# A minibinder against a Lactobacillales response regulator

The target was a response regulator from Lactobacillales, possibly a single domain of the protein. Its site was a largely helical surface bordered by loops and strand residues, where many acidic side chains lay among arginines and hydrophobic groups.

Target sequence: MVNVLFVEDEVNKSREIREFLKETFKNIVLYEEKSFQGAINKIREVKFSFILLDMSLPLSDDGSDFETFAGIDILEELVRLEVKSKVIVITAFDILADKNTNTSVMLNDLDKEMMRDYKEIYLGAIHYNIASVSWKEQLSNKIKDIMKEINFENING

Starting binder, 90 residues: MATEEELEELVERMIEELDAVAGDDEAVRRIIERYIEEAEELVGPEDALQAIRKQRREYKRRKGKEAEERGEDYEEFRRRMRQYRRGLIR

Backbone model:
Amino acid sequence: MVNVLFVEDEVNKSREIREFLKETFKNIVLYEEKSFQGAINKIREVKFSFILLDMSLPLSDDGSDFETFAGIDILEELVRLEVKSKVIVITAFDILADKNTNTSVMLNDLDKEMMRDYKEIYLGAIHYNIASVSWKEQLSNKIKDIMKEINFENING
Amino acid sequence: MATEEELEELVERMIEELDAVAGDDEAVRRIIERYIEEAEELVGPEDALQAIRKQRREYKRRKGKEAEERGEDYEEFRRRMRQYRRGLIR
Repeated sequence: MVNVLFVEDEVNKSREIREFLKETFKNIVLYEEKSFQGAINKIREVKFSFILLDMSLPLSDDGSDFETFAGIDILEELVRLEVKSKVIVITAFDILADKNTNTSVMLNDLDKEMMRDYKEIYLGAIHYNIASVSWKEQLSNKIKDIMKEINFENING
Repeated sequence: MATEEELEELVERMIEELDAVAGDDEAVRRIIERYIEEAEELVGPEDALQAIRKQRREYKRRKGKEAEERGEDYEEFRRRMRQYRRGLIR
């Protein structure tokens, strides 16, 4: 059994992804959180093989202090805590706008930056589009790669 | 000599200046731009931004651990580091 953390605050997206994971992968124990703080608390309690991460999240469970780049905050905390969980970002936005700095960034550019800056744990980003099922194949392929790596380490270890 | 040590010192100076003006987003942006230019002189324009980002992450990791050990307000420190990271997104 493989422990997986899924961090997402939007109810419909979380339901769809949860159902897909449960239908497609029978060996996953899925933990869910909806905020930066909830995710960090869980990461301290449970060792996860990988984390599915929305980029934009509230900082706490009460929905206050929404942060456009909370996913990067989580990546930085993983590095600080020396946690080796693999990370996949799955987000509904291909452009992320931060009104505090009046800036925006394309998901593709942010993905390149995260691949460079967090290369030991970050496996890439998936654009979740409600009108398409392409995210299912992308997510499945990334998870299968992780599962192959885990099985290879267990056999050769 | 290591360029790594020079970049570490450069970023420590940058963060000290940023901490002095953290409530002023425009001043933060101007300081970050100036230090990016200085890093370009050390490692070239293609590598400067990534080098600063790396050193800011290392600074956050190191100093965040120290702040927690001393019982200092880690939430405020994390908020400032997040603000500075936003200024490095291009």

The binder faced the site mainly with its third and fourth helices. Each variant was made from the best design so far, the incumbent, and compared with it. All structures and effects on binding came from computation, and none was measured.

## Helix 3 and its charged partners

Arg61→Val + Glu68→Asn was predicted to weaken binding greatly. In the incumbent, binder Glu68 formed a salt bridge with target Arg80, which binder Arg61 only grazed. The variant could not be placed reliably on the target. Neutral asparagine cannot keep that charge pair, a plausible cost, although the valine may also have contributed.

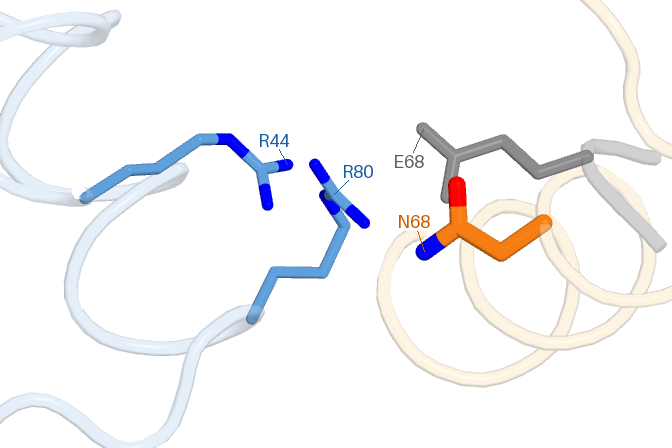
Glu68→Asn is laid onto the incumbent's pose near target Arg44 and Arg80, with the old side chain gray, the new one orange and target residues blue. The close-ups each come from a single predicted structure, whose polar contacts are dashed; the text goes by what most predictions agree on, which may be fewer bonds.

Arg53→Asn, on its own, came out far behind in the prediction. The binder's arginine had paired with target Glu113, despite lying near the like charge of target Arg116. No dependable binding geometry emerged with asparagine, which suggests that the arginine's reach and charge outweighed any repulsion.

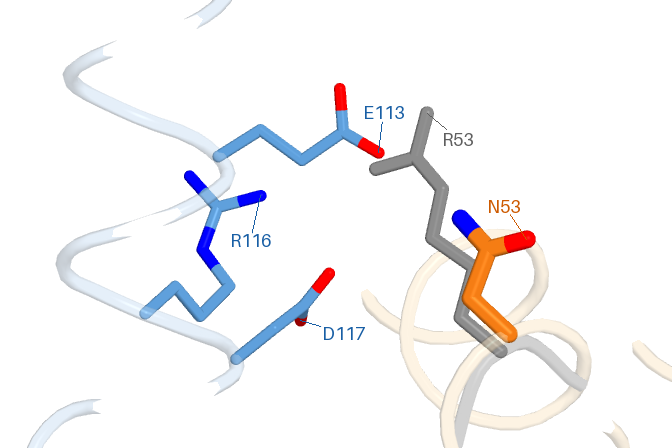
Arg53→Asn is overlaid on the incumbent's pose beside target Glu113, Arg116 and Asp117.

## Helix 4 and the acidic center

Asp25→Glu + Arg56→Ile + Arg82→Gln was much less likely to bind, by the model, and its position on the target was uncertain. Binder Arg56 had bridged to target Glu76, while binder Arg82, on helix 4, lay against target Leu59 and Glu67 and paired with Asp73. Binder Asp25, on helix 2, had no consistent partner. Removing positive charges opposite an acidic surface was the likeliest cause, but no single mutation could be blamed.

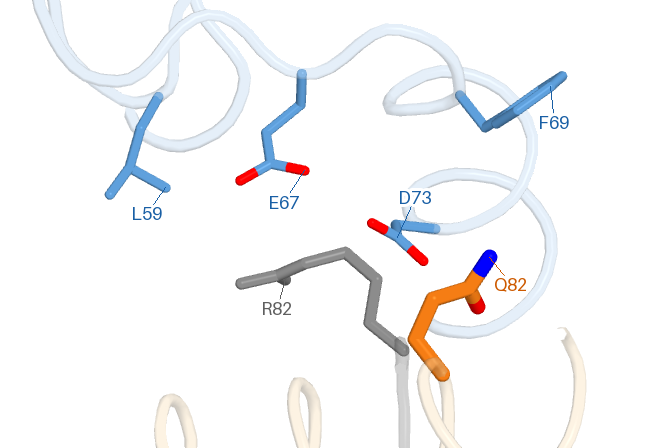
Arg82→Gln is shown with target Leu59, Glu67, Phe69 and Asp73.

Asp25→Leu + Tyr74→Phe was computed to be strongly unfavorable. Binder Tyr74, on helix 4, had hydrogen-bonded to target Glu77 and Arg80 and rested against the latter. Phenylalanine keeps the ring but lacks the hydroxyl, while leucine makes position 25 hydrophobic. With no trustworthy complex to inspect, either change could have been responsible.

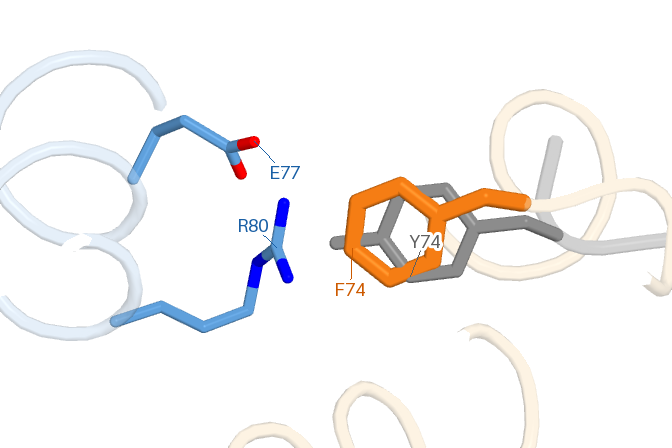
Tyr74→Phe appears next to target Glu77 and Arg80.

Arg57→Tyr + Arg85→Lys was predicted to destabilize the complex severely, leaving no settled arrangement. Binder Arg57, on helix 3, had contacted target Tyr118 and formed a salt bridge with Asp117. Binder Arg85, on helix 4, had lain on target Ile72 and paired with Asp73 and Glu76. Lysine preserves that charge, so its shorter reach or a poor fit of the rigid tyrosine may have been at fault.

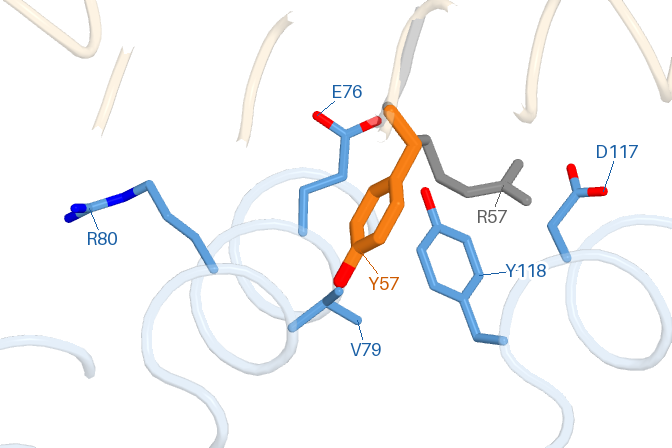
Arg57→Tyr is superimposed on the incumbent's pose among target Glu76, Val79, Arg80, Asp117 and Tyr118.

Arg85→Glu + Arg86→Asn fell far behind in the prediction. It put a negative charge where the binder had faced target Asp73 and Glu76, and removed the neighboring arginine that had paired with target Glu67. The new contacts could not be established, but repulsion combined with lost attraction is a reasonable inference.

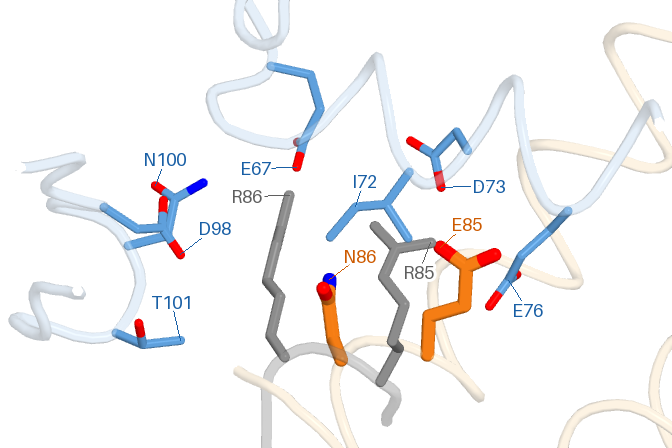
Arg85→Glu + Arg86→Asn is laid onto the incumbent's pose near target Glu67, Ile72, Asp73 and Glu76.

## Helix 3 from target Arg80 to Tyr118

Arg57→Ile was predicted to strengthen binding and became the incumbent. Isoleucine gave up the salt bridge to target Asp117 but stayed in contact with both Asp117 and Tyr118. Binder Arg53 took over the pairing with Asp117, while binder Arg61 gained contact with target Val79 and binder Arg86 with target Asn100. A compact hydrophobic side chain apparently suited the spot beside the target's aromatic ring, with a neighbor available to satisfy the acid.

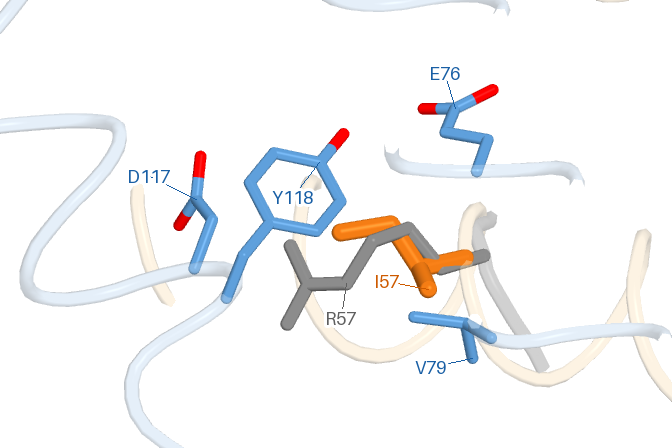
Arg57→Ile is shown among target Glu76, Val79, Asp117 and Tyr118.

Asp25→Asn + Lys60→Phe + Ala67→Ile came out ahead in the prediction, and all three mutations were carried forward. Binder Lys60 had formed salt bridges with target Glu76 and Glu77, whereas phenylalanine lay against Glu76 and Arg80. Binder Asn25 gained a hydrogen bond to the backbone of target Asn100, and position 67 made no lasting contact before or after. Elsewhere, binder Arg90 gained a backbone hydrogen bond with target Glu113, and binder Gln50 lost a hydrogen bond to target Asp117. Aromatic packing against arginine and the new loop contact could both have helped, but neither was tested alone.

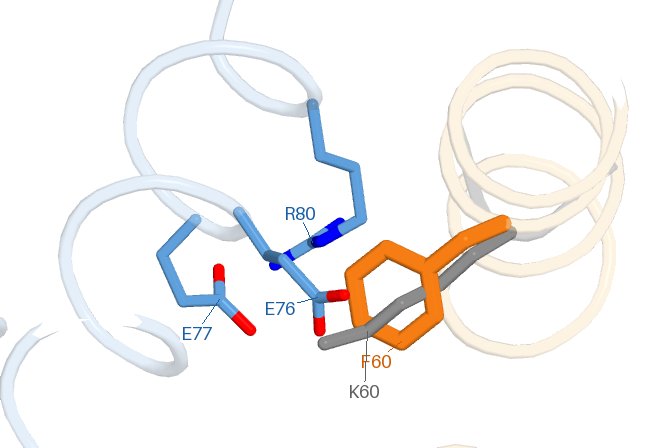
Lys60→Phe is drawn with target Glu76, Glu77 and Arg80.

Arg53→Trp was computed to be highly unfavorable. The arginine had paired with target Glu113 and Asp117, whereas tryptophan only touched and hydrogen-bonded to Asp117. The binder also lost links from Asn25, Arg61 and Arg86 to target Asn100, Glu82 and Asp98, respectively. A hydrogen bond from binder Gln50 to target Asp117 and a salt bridge from binder Arg85 to target Glu67 appeared, but seemingly could not offset replacing the charge with a bulky ring.

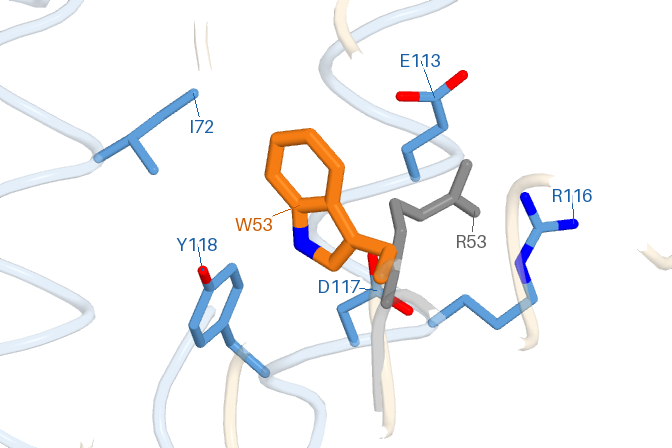
Arg53→Trp appears among target Ile72, Glu113, Arg116, Asp117 and Tyr118.

Gln50→Glu + Arg53→Tyr + Tyr74→Asp was far less likely to bind, by the model, and yielded no credible complex. Binder Gln50 had only brushed target Arg116 and Asp117, but binder Arg53 had supplied salt bridges, and binder Tyr74 had engaged target Glu77 and Arg80. Every mutation made the binder more negative, probably a poor match for this acidic site.

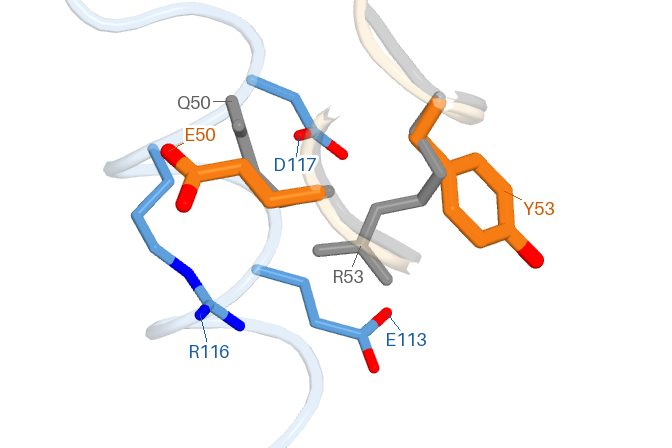
Gln50→Glu + Arg53→Tyr is overlaid on the incumbent's pose near target Glu113, Arg116 and Asp117.

## Both helices and the C-terminal loop

Tyr74→Trp + Arg85→Gln was predicted to stabilize the complex and replaced the incumbent. Tryptophan stayed against target Arg80 without tyrosine's hydrogen bonds, and glutamine stayed against target Ile72 without the salt bridges to Asp73 and Glu76. Nearby charges changed partners: binder Arg82 moved its salt bridge from target Asp73 to Glu67, while binder Arg86 left target Asp98 to pair with Asp73 and touch Phe69. Binder Arg90 lost its backbone hydrogen bond. The old polar contacts at 74 and 85 were thus dispensable in this combination, perhaps because packing survived and other arginines covered the acids.

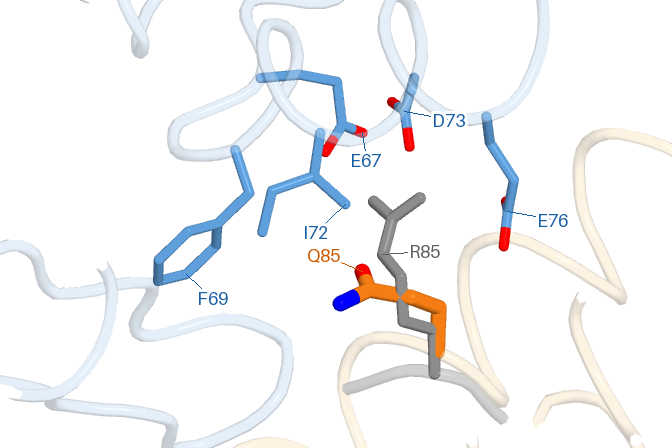
Arg85→Gln is shown with target Glu67, Phe69, Ile72, Asp73 and Glu76.

Arg56→Ile + Gln85→Arg was predicted to weaken binding sharply, with no clear placement of the binder. Binder Gln85 had rested on target Ile72, and binder Arg56 had provided the remaining salt bridge to target Glu76. Since earlier incumbents had accommodated arginine at 85, suspicion fell mainly on losing Arg56, although that mutation was not isolated.

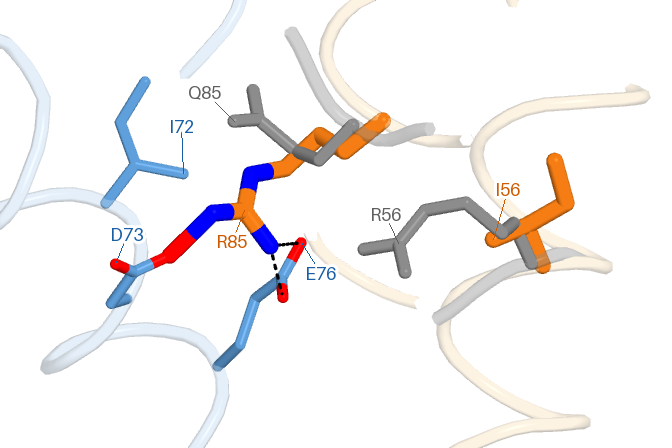
Arg56→Ile + Gln85→Arg is drawn beside target Ile72, Asp73 and Glu76.

Arg56→Tyr + Ile89→Lys came out far behind in the prediction. It removed the charge opposite target Glu76 and added one in the binder's C-terminal loop, where Ile89 had nestled against target Phe69, Thr103 and Val105. The variant's geometry was unresolved, but both an unpaired acid and a lysine on a mostly nonpolar patch could have been costly.

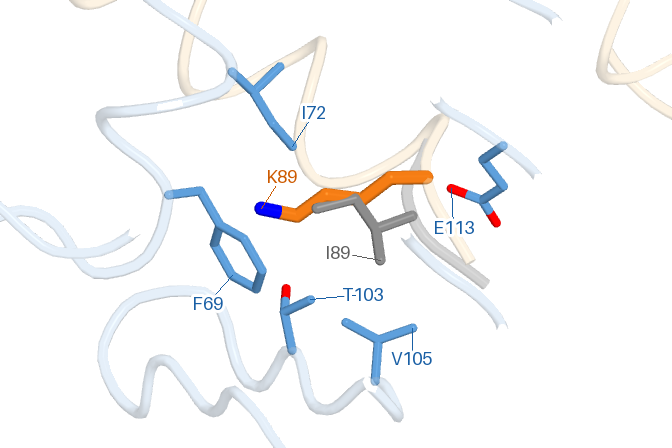
Ile89→Lys is superimposed on the incumbent's pose near target Phe69, Ile72, Thr103 and Val105.

Arg53→Ser was computed to be very unfavorable, and no reliable binding mode remained. The binder's arginine had lain along target Glu113 and Asp117, forming a salt bridge with the former. Serine is neutral and probably too short to replace either contact. Small, amide and aromatic replacements had now all fared badly, pointing to a need for length and positive charge.

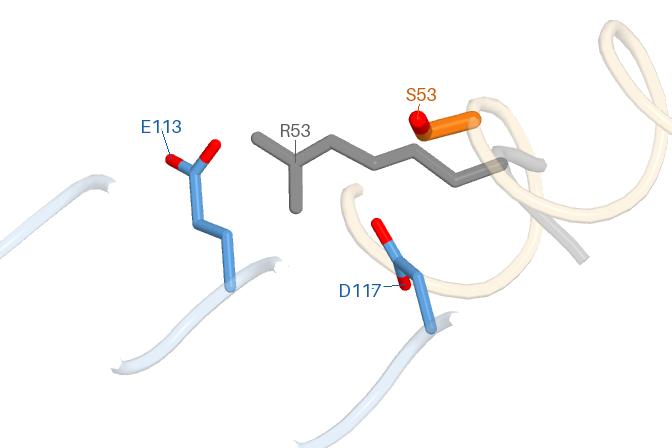
Arg53→Ser is laid onto the incumbent's pose beside target Glu113 and Asp117.

Arg82→Lys + Arg86→Phe + Ile89→Tyr was predicted to destabilize the complex greatly. Both binder arginines had paired with target Glu67, and Arg86 also with target Asp73, while Ile89 covered the patch around target Phe69. The model found no convincing fit. Altered geometry at 82, lost charge at 86 and added bulk at 89 were all possible causes.

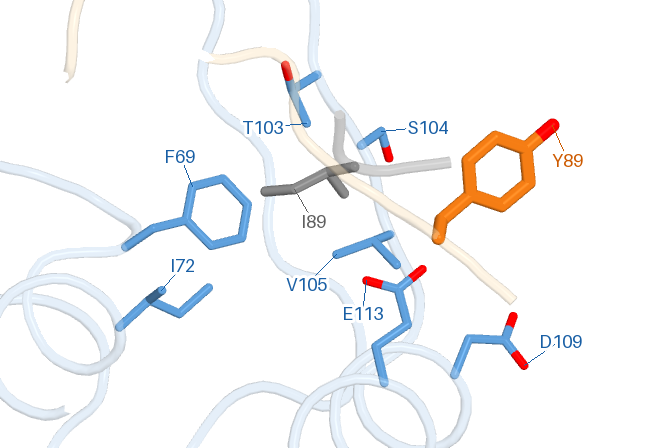
Ile89→Tyr is overlaid on the incumbent's pose among target Phe69, Ile72, Thr103 and Val105.

Arg61→Tyr + Ile89→Phe was much less likely to bind, by the model, and could not be positioned with confidence. Binder Arg61 had leaned on target Arg80 and paired with Glu82, a salt bridge that tyrosine cannot make. Phenylalanine kept position 89 hydrophobic, so any penalty at target Phe69, Thr103 and Val105 presumably came from size or shape.

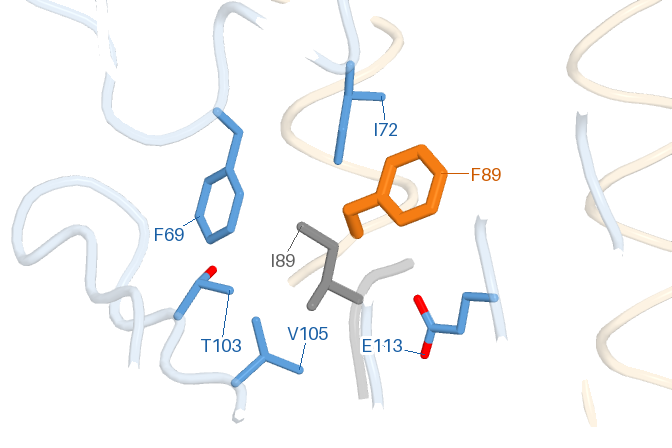
Ile89→Phe is superimposed on the incumbent's pose near target Phe69, Ile72, Thr103 and Val105.

## The whole interface

The best design carried Asp25→Asn + Arg57→Ile + Lys60→Phe + Ala67→Ile + Tyr74→Trp + Arg85→Gln. It came out far ahead of the start in the prediction, with a confidently modelled interface.

Final sequence: MATEEELEELVERMIEELDAVAGDNEAVRRIIERYIEEAEELVGPEDALQAIRKQRIEYFRRKGKEIEERGEDWEEFRRRMRQYQRGLIR

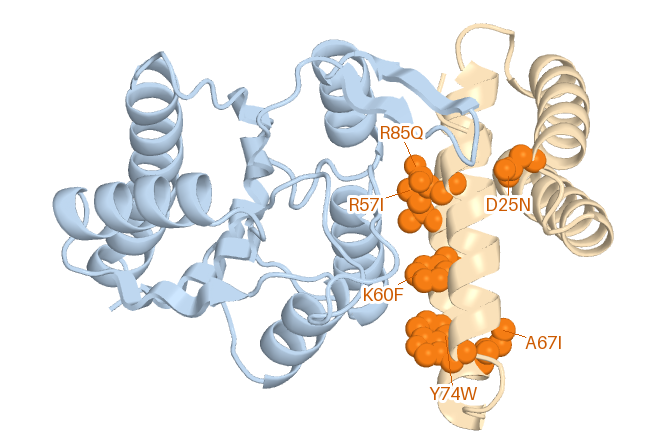
The final complex is shown with the target pale blue, the binder pale orange and side chains that differ from the start as orange spheres.

The predictions favored long, positive side chains opposite the target's acids. The firmest case was binder Arg53, facing target Glu113 and Asp117, where every single replacement tried was heavily penalized. Evidence from combined mutations also supported keeping binder Arg56 for target Glu76, binder Arg82 and Arg86 for target Glu67 and Asp73, and binder Arg61 for target Glu82. Binder Glu68 supplied the opposite charge for target Arg44 and Arg80.

Between these charge pairs, the predictions favored uncharged packing. Isoleucine at binder position 57, against target Tyr118, was the only gain shown in isolation. Binder Phe60 and Trp74 against target Arg80, binder Gln85 on target Ile72, and binder Asn25 beside target Asn100 all arrived in favorable combinations. Binder Ile89 appeared to suit the patch around target Phe69, though it was never changed alone.

The predictions argued against removing the arginines retained in the best design, adding acids opposite target Asp73, Glu76 or Glu77, and, more tentatively, placing charged or aromatic side chains at binder position 89. Giving up a salt bridge was computed to be favorable only in variants where the new side chain still lay against the target and the surrounding arginines remained.